A lone tryptophan, set in a helix, is the most distinctive residue of a site that also spans strands and loops. It belongs to the target, an acetyltransferase (GNAT) domain-containing protein from Pseudovibrio, and the binder is a nanobody. Every structure and binding effect described here is predicted by computation, and none is measured.

The target sequence: MVVPIFRVAKVDDVSALLALEAHYMAELEPKNFERWRAAKATHRKRIEMMLIRTFVAEMADEIVGYCYWGLHKEKAHIFNMYVHADFRRYGLAKCLLERTEEDILKKGFSLWTFCPLSTQPAKVFIEQLGYQLQRDDGEHMHMVKERAG

The starting nanobody: QVQLVESGGGLVQAGGSLRLACIASGRISILVYEAWFRQAPGKEREFVAAIQLDEDSTYYGESVKGRFTISRDNAKNTVYLQMNRLKPEDTAVYFCAARNRFSRHPSRPEKYQFWGQGTQVTVSS

A model of the two together, with the target as the first chain:
């Protein structure tokens, strides 16, 4: 039996994170994949800069999911969350999101946004985690969560 | 959604050379590693070599280190195994394998999702 490990990303995870982003692009944004791939060095540099705000799920010595956040227009924002297709029946997405939210709270933010793709079937799941849909622009669902209160 | 096809196997005299090829097709843009494994009759599958596709890092089993070289031709989506100074104990079915997940364990066959049919290599004494 394999127990998942959730932790902040390390420099040794950069290649795994880049590979997972390629999977995200191929699966969820295939029209943008070639543009993303042409800028791979830029994405690698961004991943390196964001490691301390990036959380990973590890199963059987493989990095199989991530979630990362930062500031967007001075507001806390979850930039992306992804779990490898083969590992989606293990509750990893919920745990990744919770660890990321804990970090946002520790850094002094009580309100943050998350804009997953409109085509993702996870709307009900994300709403059950306390996110509130503000609008759907046809490409992204614009969601917000505020600390209980 | 990924298919791997091996070629280049055959019969060779000890001390000779062979070059195996593995052509990948399908959703190959998500692959992270390609590797060669081999299996002789009645024995467990053995790691031969692996290449990390986005960084060209290479890894070799101890029994082949210094004699075999793994390489990639990106234009042809083909990974090669150059086998030099072949010995009778190199006789086996050679399998191309690929994986779509990163791991620090390129030598573990259970970490590979996609496999070719295998190609026979026979080294006569």
């Amino acid at each position: 039996m394999v127990v998942p490990i959730f932790r902040v990303a390390k420099v040794d995870d950069v290649s795994a994170l880049l590979a997972l982003e390629a999977h995200y692009m191929a699966e969820l944004e295939p029209k943008n994949f070639e543009r993303w791939r042409a800028a791979k060095a830029t994405h690698r540099k961004r991943i390196e800069m964001m490691l301390i705000r990036t959380f990973v799920a590890e199963m059987a010595d493989e990095i199989v999911g991530y979630c990362y956040w930062g500031l967007h227009k001075e507001k806390a924002h979850i930039f992306n969350m992804y779990v490898h297709a083969d590992f989606r029946r293990y509750g990893l997405a919920k745990c990744l999101l919770e660890r990321t939210e804990e970090d946002i709270l520790k850094k002094g933010f009580s309100l943050w946004t998350f804009c997953p793709l409109s085509t993702q079937p996870a709307k009900v799941f994300i709403e059950q985690l306390g996110y509130q849909l503000q609008r759907d622009d046809g490409e992204h669902m614009h969601m917000v969560k505020e600390r209980a209160g | 959604q990924v298919q791997l096809v091996e070629s280049g196997g055959g019969l060779v005299q000890a001390g000779g050379s062979l070059r195996l090829a593995c052509i990948a097709s399908g959703r190959i843009s998500i692959l992270v590693y390609e590797a060669w494994f081999r299996q002789a009759p009645g024995k467990e599958r053995e790691f031969v070599a692996a290449i990390q596709l986005d960084e060209d890092s290479t890894y070799y089993g101890e029994s082949v280190k210094g004699r075999f070289t793994i390489s990639r031709d990106n234009a042809k989506n083909t990974v090669y195994l150059q086998m030099n100074r072949l010995k009778p104990e190199d006789t086996a079915v050679y399998f191309c394998a690929a994986r779509n997940r990163f791991s620090r364990h390129p030598s573990r066959p259970e970490k590979y999702q996609f496999w070719g049919q295998g190609t026979q290599v026979t080294v006569s004494s």

Numbering runs sequentially along each chain, with no antibody scheme. Each candidate makes one or more replacements in the running best, initially the starting nanobody, and all lie in its binding loops, CDR1, CDR2 and CDR3.

The first candidate changes asparagine 100 to leucine in CDR3. The starting design has no reliable placement on the target, so the asparagine has no known partner. The replacement is predicted to leave the binder's hold looser. The variant cannot be placed either, so no contact explains the loss, and the starting design stays.

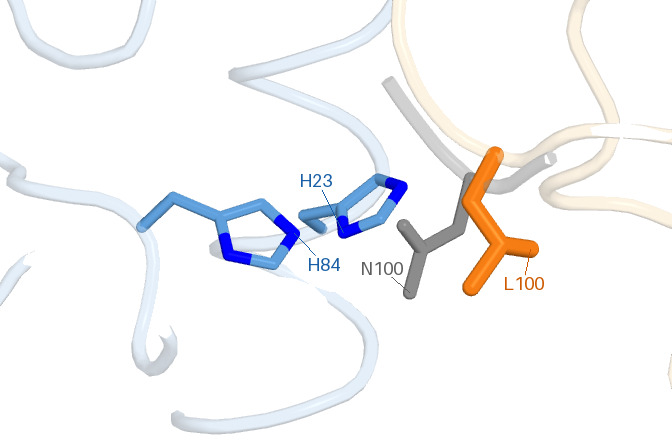
Asparagine 100 to leucine near the target's His23 and His84, with the old side chain gray, the new one orange and target residues blue. The close-ups each come from a single predicted structure, whose polar contacts are dashed; the description keeps to bonds found in a majority of the models.

Next come glutamine 52 to leucine and aspartate 54 to methionine, in CDR2, where contacts are likewise unknown. With these in place, predicted binding rises sharply, and this becomes the running best. The binder now settles on the target: its Met54 rests against the target's Leu18, Trp36 and Lys40, with a backbone hydrogen bond to Lys40, while its Leu52 grazes the target's Ser15. A flexible, nonpolar methionine probably suits this greasy patch better than a charged aspartate, though the replacements share the credit.

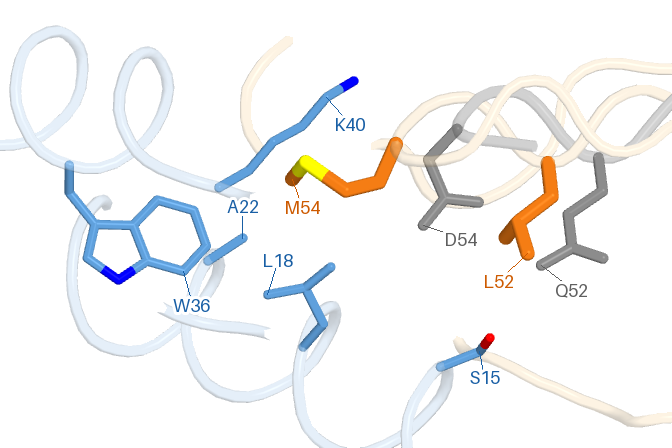
Glutamine 52 to leucine and aspartate 54 to methionine, with the target's Ser15, Leu18, Ala22, Trp36 and Lys40.

Valine 32 to alanine shortens a CDR1 side chain lying on the target's Ala19, and lysine 111 to proline removes a CDR3 salt bridge to the target's Glu62. Against the running best, the pair is predicted to make a much poorer binder, and it is dropped. No dependable pose remains. Lost packing, lost charge or proline's constraint on the backbone could each be responsible.

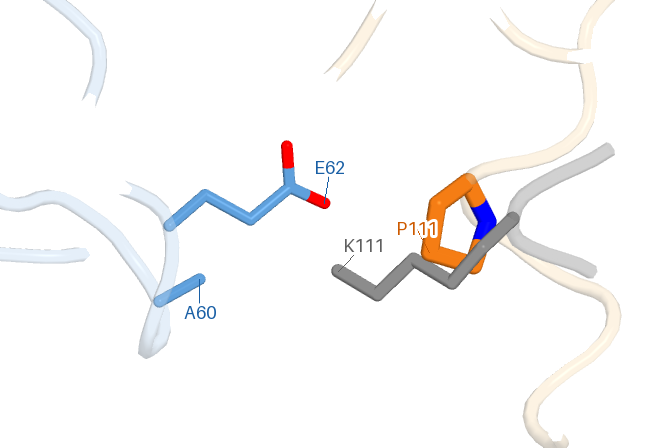
Lysine 111 to proline, with the target's Ala60 and Glu62.

The next candidate combines glutamate 55 to tryptophan, arginine 99 to phenylalanine, asparagine 100 to glutamate and serine 103 to glutamate. The binder's Glu55 hydrogen-bonds to the target's Ser15, leans on Leu18 and pairs with Arg44. In CDR3, Arg99 pairs with the target's Glu62, Ser103 brushes that same residue, and Asn100 makes a backbone hydrogen bond to the target's His84. The variant is expected to associate far less readily, and is discarded. It has no settled pose, plausibly because it removes salt bridges and brings negative charge toward an acidic surface.

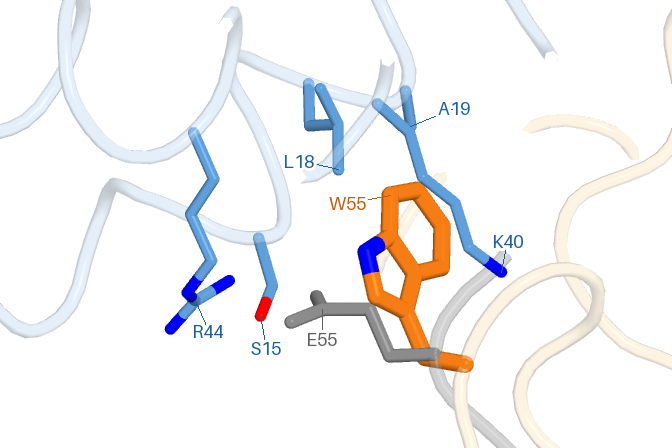
Glutamate 55 to tryptophan, laid onto the earlier design's pose, with the target's Ser15, Leu18, Lys40 and Arg44.

Leucine 52 to glycine removes a side chain that only skims the target's Ser15. This leaves the modelled hold much looser, so leucine stays. Glycine makes no lasting contact, and the binder's Met54 shifts off the side chain of the target's Lys40 toward Ala19 and Ala22. The binder's Lys111 gains a hydrogen bond to the backbone of the target's Ala60. So large a loss from so light a contact suggests that leucine supports the shape of CDR2, which glycine would make more flexible.

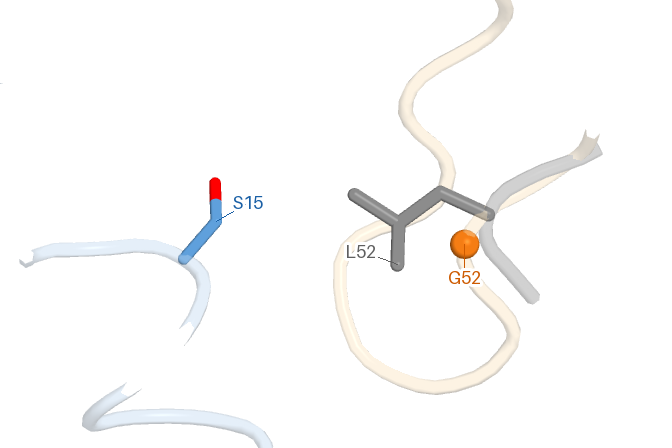
Leucine 52 to glycine, with the target's Ser15.

Serine 103 to arginine comes with arginine 104 to histidine. The serine lightly touches the target's Glu62, while the arginine pairs with the target's Asp13 but lies near its like-charged Arg7. With both in place, computed binding falls steeply, and neither is kept. The binder can no longer be placed with confidence. Histidine, being mostly neutral, may be a poor substitute in a salt bridge, or arginine may crowd position 103.

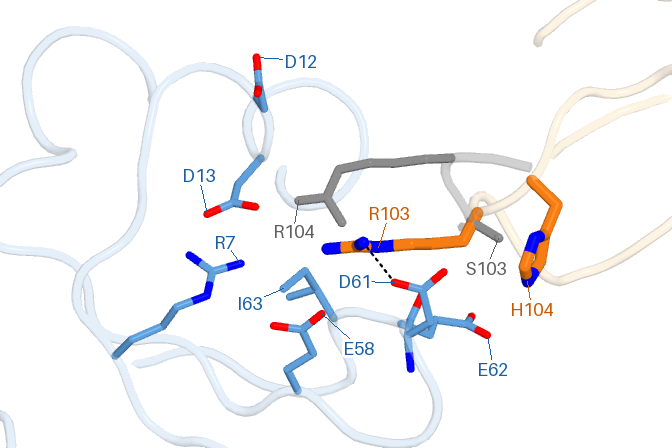
Serine 103 to arginine and arginine 104 to histidine, with the target's Arg7, Asp13, Glu58, Asp61 and Glu62.

The same stretch now takes arginine 99 to threonine, serine 103 to threonine, arginine 104 to lysine and histidine 105 to arginine. The first three have the contacts just described, and the histidine has no regular partner. The set is predicted to make a much better binder, and becomes the running best.

The binder's Lys104, still near the target's Arg7, forms a salt bridge with Glu58 and lies against Asp61, bonding to it backbone to backbone. Its Arg105 packs and pairs with the target's Asp61. Its Thr103 grazes the target's Asp61 and Glu62, while its Thr99 gives up the old salt bridge. Elsewhere, the binder's Ile30 settles on the target's His23, its Arg101 on Asp86, and its Phe102 backbone bonds to that of Ile63. The likely gain is a better match between positive charges and the target's acidic residues, although no replacement is isolated.

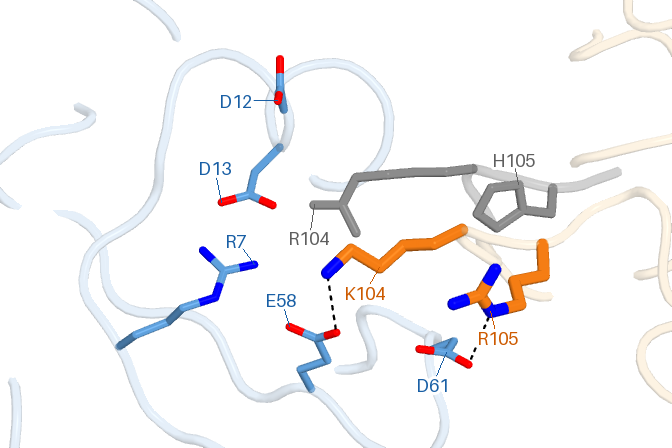
Arginine 104 to lysine and histidine 105 to arginine, with the target's Arg7, Asp13, Glu58 and Asp61.

Isoleucine 30 to glycine and valine 32 to isoleucine alter CDR1 residues resting on the target's His23 and Ala19, respectively. With them come lysine 104 to histidine and arginine 105 to lysine, at the salt bridges to the target's Glu58 and Asp61. This variant is predicted to associate far less readily, and is set aside. No reliable pose survives. Disturbing both loops at once may be too much, but the blame cannot be divided.

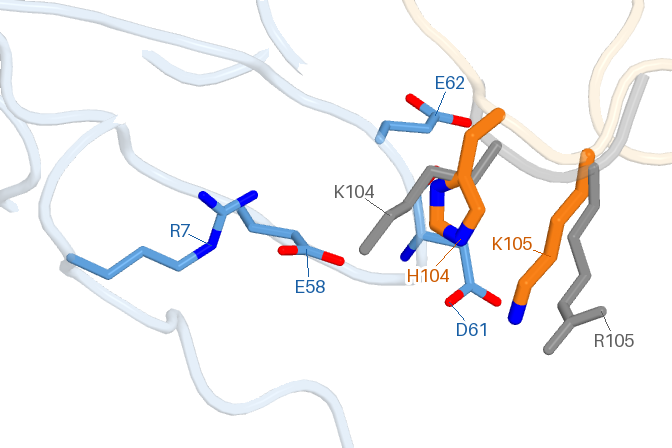
Lysine 104 to histidine and arginine 105 to lysine, laid onto the earlier design's pose, with the target's Arg7, Glu58, Asp61 and Glu62.

Leucine 53 to valine changes a CDR2 residue with no persistent target contact. It leaves the predicted hold tighter, and is carried forward as the running best. Valine makes no contact either, but the neighboring Met54 now also reaches the target's Ala22. The effect is presumably indirect, with the shorter, branched side chain adjusting how the loop presents its methionine.

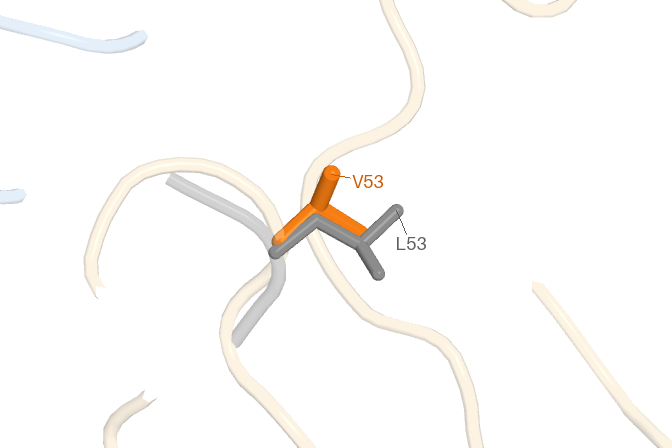
Leucine 53 to valine, with no target residue near enough to draw.

Another candidate joins isoleucine 28 to threonine, isoleucine 30 to leucine, tyrosine 33 to phenylalanine and lysine 104 to arginine. The binder's Ile28 and Tyr33 have no steady partners, its Ile30 packs against and backbone-bonds to the target's His23, and its Lys104 engages the target's Glu58 and Asp61. With these replacements, predicted binding falls, and none is kept. The contacts of the replaced CDR1 residues are unchanged, but Arg104 returns to the target's Asp13, abandoning Glu58 and Asp61. The binder also loses its backbone bond to the target's Ile63 and some packing on Ala22 and His84. Lysine's reach may therefore suit position 104 better than charge alone would suggest.

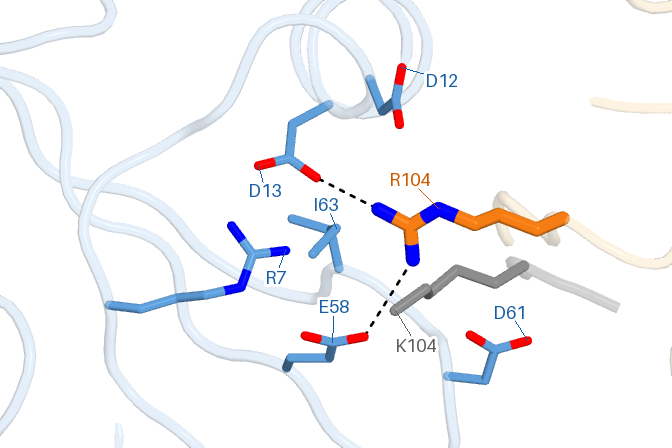
Lysine 104 to arginine, with the target's Arg7, Asp13, Glu58, Asp61 and Ile63.

Asparagine 100 to alanine trims a residue that lies against the target's His23 and makes backbone hydrogen bonds to His23 and His84. It is predicted to leave the binder essentially unchanged, and the running best stands. Alanine keeps those bonds, though the packing on His23 goes, as does that of the binder's Arg101 on the target's His84. The backbone seems to supply most of what this position offers.

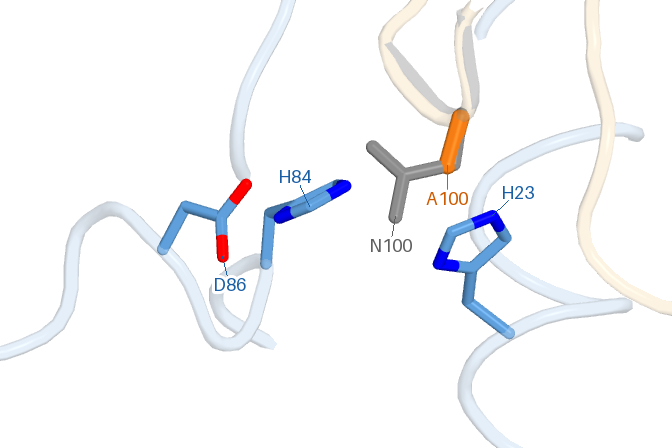
Asparagine 100 to alanine, with the target's His23, His84 and Asp86.

Next are isoleucine 30 to leucine, glutamate 55 to serine, asparagine 100 to aspartate and phenylalanine 102 to tyrosine. The isoleucine and asparagine meet the target's His23, and the glutamate its Ser15, Leu18 and Arg44. The phenylalanine covers the target's Ser15 and Ala16 and backbone-bonds to Ile63. The variant is expected to associate less readily, and is dropped. The binder's Leu30 and Tyr102 broaden their packing, but its Ser55 only brushes the target's Ser15 and Arg44. Its Asp100 loses the bond to the target's His84 and sits near Asp86. A lost salt bridge and a new repulsion probably outweigh the added packing.

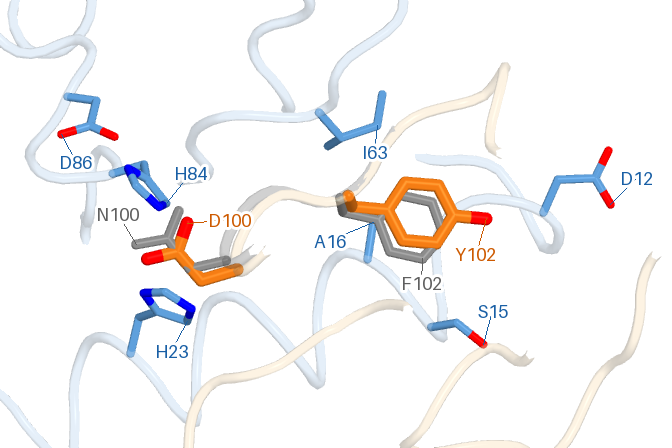
Phenylalanine 102 to tyrosine and asparagine 100 to aspartate, with the target's Ser15, Ala16, His23, Ile63, His84 and Asp86.

Isoleucine 30 to valine and asparagine 100 to serine, both at the target's His23, accompany leucine 52 to tyrosine and methionine 54 to phenylalanine. The leucine grazes the target's Ser15, and the methionine spans its Leu18, Ala22, Trp36 and Lys40. Together they leave the computed hold looser, and are not kept. The binder's Val30 preserves its contacts, its Tyr52 hydrogen-bonds to the backbone of the target's Ser15, and its Asp56 pairs with Lys40. However, Phe54 leaves the target's Lys40, Glu55 leaves Ser15, and Ser100 keeps only the backbone bond to His23. Rigid rings may fit less well here than the flexible side chains they replace.

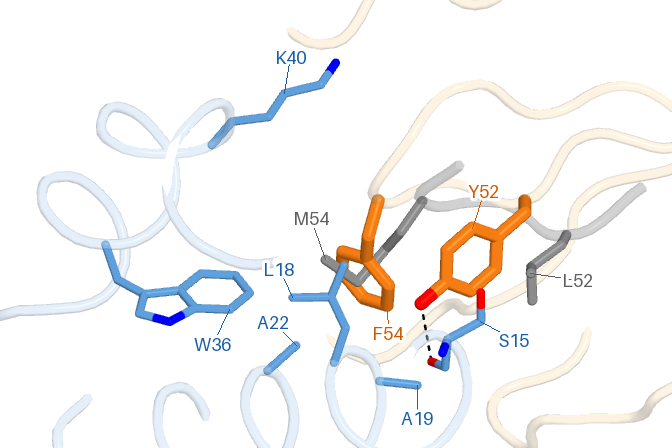
Methionine 54 to phenylalanine and leucine 52 to tyrosine, with the target's Ser15, Leu18, Ala22, Trp36 and Lys40.

Phenylalanine 102 to leucine removes the ring lying over the target's Ser15 and Ala16. With leucine in place, predicted binding falls, so phenylalanine stays. Leucine keeps the backbone bond to the target's Ile63 and packs against Ala16, Ala19, Leu20 and Ile63, but leaves Ser15. The binder's Asn100 lets go of the target's His23 and bonds to Asp86, while CDR3 gains hydrogen bonds to the target's Asp61. New contacts need not mean improvement: the flat ring may seat the whole loop better.

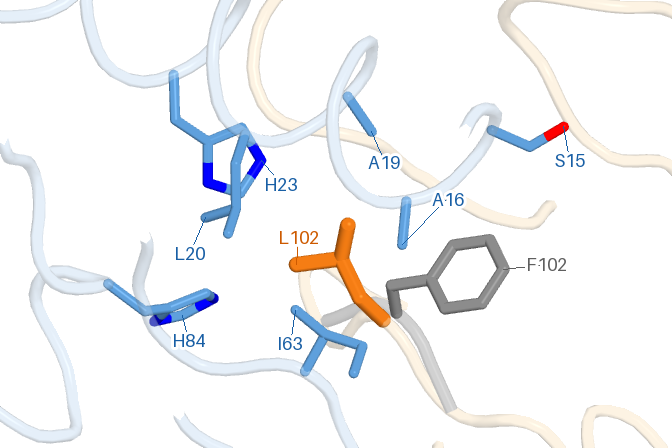
Phenylalanine 102 to leucine, with the target's Ser15, Ala16, Ala19, Leu20, His23 and Ile63.

Methionine 54 to glutamine alters the residue on the patch around the target's Trp36, and glutamine 113 to asparagine shortens a CDR3 side chain hydrogen-bonded to the target's Asp86. The pair is predicted to make a poorer binder, and is discarded. The binder's Gln54 hydrogen-bonds to the target's Lys40 but loses the nonpolar packing, and its Asn113 has no steady partner. The patch apparently prefers a hydrophobic side chain, though either loss could matter.

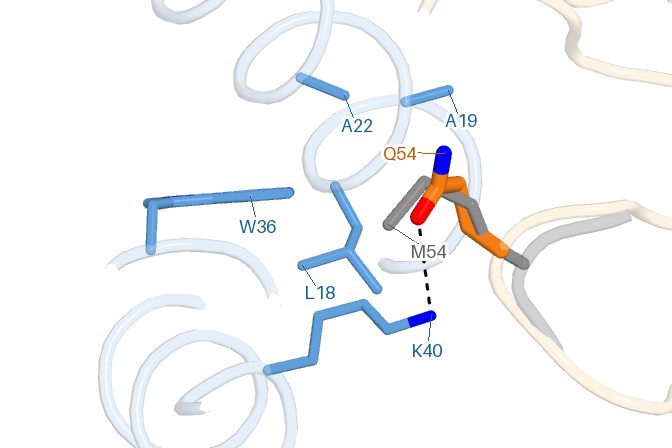
Methionine 54 to glutamine, with the target's Leu18, Ala19, Ala22, Trp36 and Lys40.

Serine 29 to tryptophan enlarges a CDR1 residue touching the target's Phe33, while phenylalanine 102 to isoleucine changes the ring over its Ser15 and Ala16. This variant is modelled as associating less readily, and is set aside. The binder's Trp29 lies on the target's Ala26 instead, and its Ile102 moves toward Ala19 and Leu20. Packing on the target's His23 and Leu18 is reduced, and the binder's Asn100 again trades its bond to His23 for one to Asp86. The resemblance to the leucine variant suggests that losing the ring contributes.

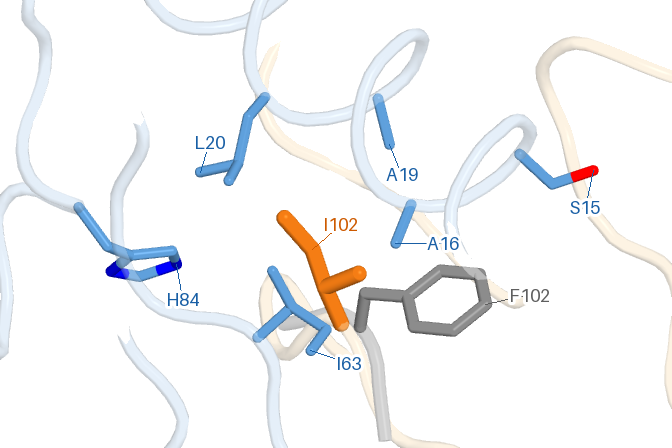
Phenylalanine 102 to isoleucine, with the target's Ser15, Ala16, Ala19, Leu20 and Ile63.

Isoleucine 30 to proline, at the target's His23, is paired with glutamine 113 to isoleucine, at its Asp86. They leave the predicted hold looser, and the running best stands. The binder's Pro30 keeps the His23 contacts and adds the target's Ala22 and Ala26, but its Ile113 cannot supply the side-chain hydrogen bond. CDR3 also loses its backbone bond to the target's Ile63 and some packing on Glu58 and Asp61, which may explain the decline.

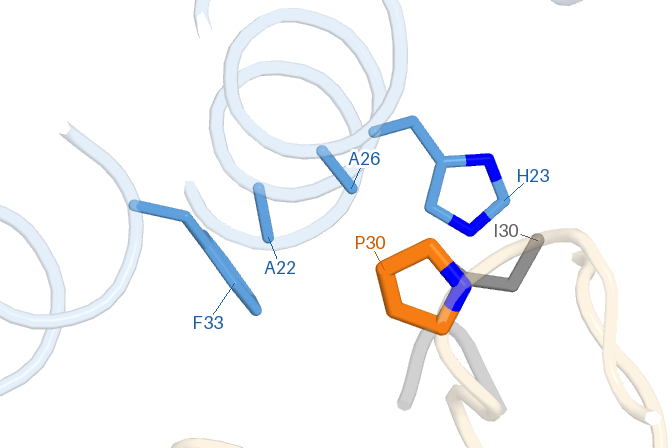
Isoleucine 30 to proline, with the target's Ala22, His23, Ala26 and Phe33.

Asparagine 100 to aspartate, at the target's His23 and His84, comes with arginine 105 to phenylalanine, at the salt bridge to its Asp61. With these in place, computed binding falls sharply, and both are dropped. The binder's Asp100 keeps the backbone bond to the target's His23 but again approaches Asp86, and its Phe105 finds no lasting partner. The bond to the target's Ile63 goes too, along with some packing on Leu18 and Glu58. Making CDR3 less positive probably works against it on this acidic surface.

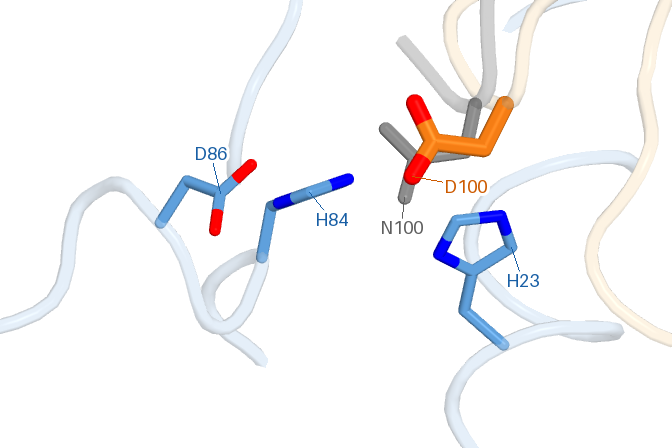
Asparagine 100 to aspartate, with the target's His23, His84 and Asp86.

The best design overall is the one completed by leucine 53 to valine. It also carries Leu52 and Met54 in CDR2, and Thr99, Thr103, Lys104 and Arg105 in CDR3. It is predicted to bind far better than the start, with a confidently modelled interface.

Its sequence: QVQLVESGGGLVQAGGSLRLACIASGRISILVYEAWFRQAPGKEREFVAAILVMEDSTYYGESVKGRFTISRDNAKNTVYLQMNRLKPEDTAVYFCAATNRFTKRPSRPEKYQFWGQGTQVTVSS

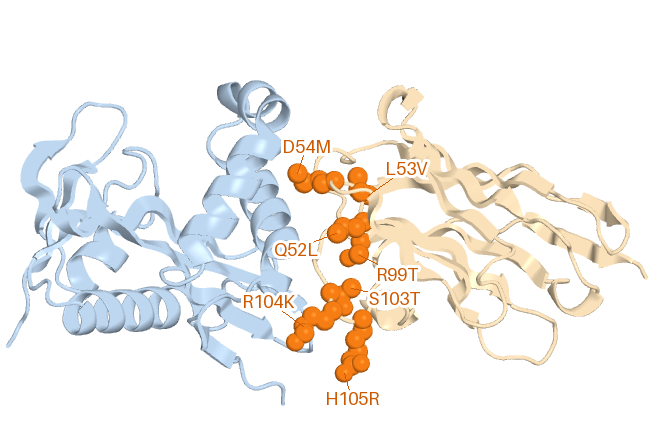
The whole final complex, with the target pale blue, the binder pale orange and side chains that differ from the start as orange spheres.

Against the target's helices, the predictions favor a flexible, hydrophobic methionine at binder position 54, covering the target's Leu18, Ala22, Trp36 and Lys40, beside a glutamate at 55 that reaches Ser15 and Arg44. Leucine at 52 and valine at 53 appear to support this loop while making little contact themselves. In CDR1, Ser29, Ile30 and Val32 meet the target's Phe33, His23 and Ala19, respectively. Position 102 favors a phenylalanine ring over the target's Ser15 and Ala16, and position 100 accepts asparagine or alanine, apparently working through its backbone.

Against the target's acidic strands and loops, the predictions favor well-placed positive charge: the binder's Arg101 at Asp86, Lys104 at Glu58, Arg105 at Asp61 and Lys111 at Glu62. The binder's Gln113 adds a hydrogen bond to the target's Asp86, and backbone bonds to the target's Asp61 and Ile63 help seat CDR3.

The clearest replacements to avoid are glycine at 52 and leucine at 102, each tested alone. On evidence from combined replacements only, the predictions also disfavor an acid at 100, a polar or aromatic side chain at 54, histidine or arginine at 104, and giving up the charge at 55, 105 or 111 or the glutamine at 113.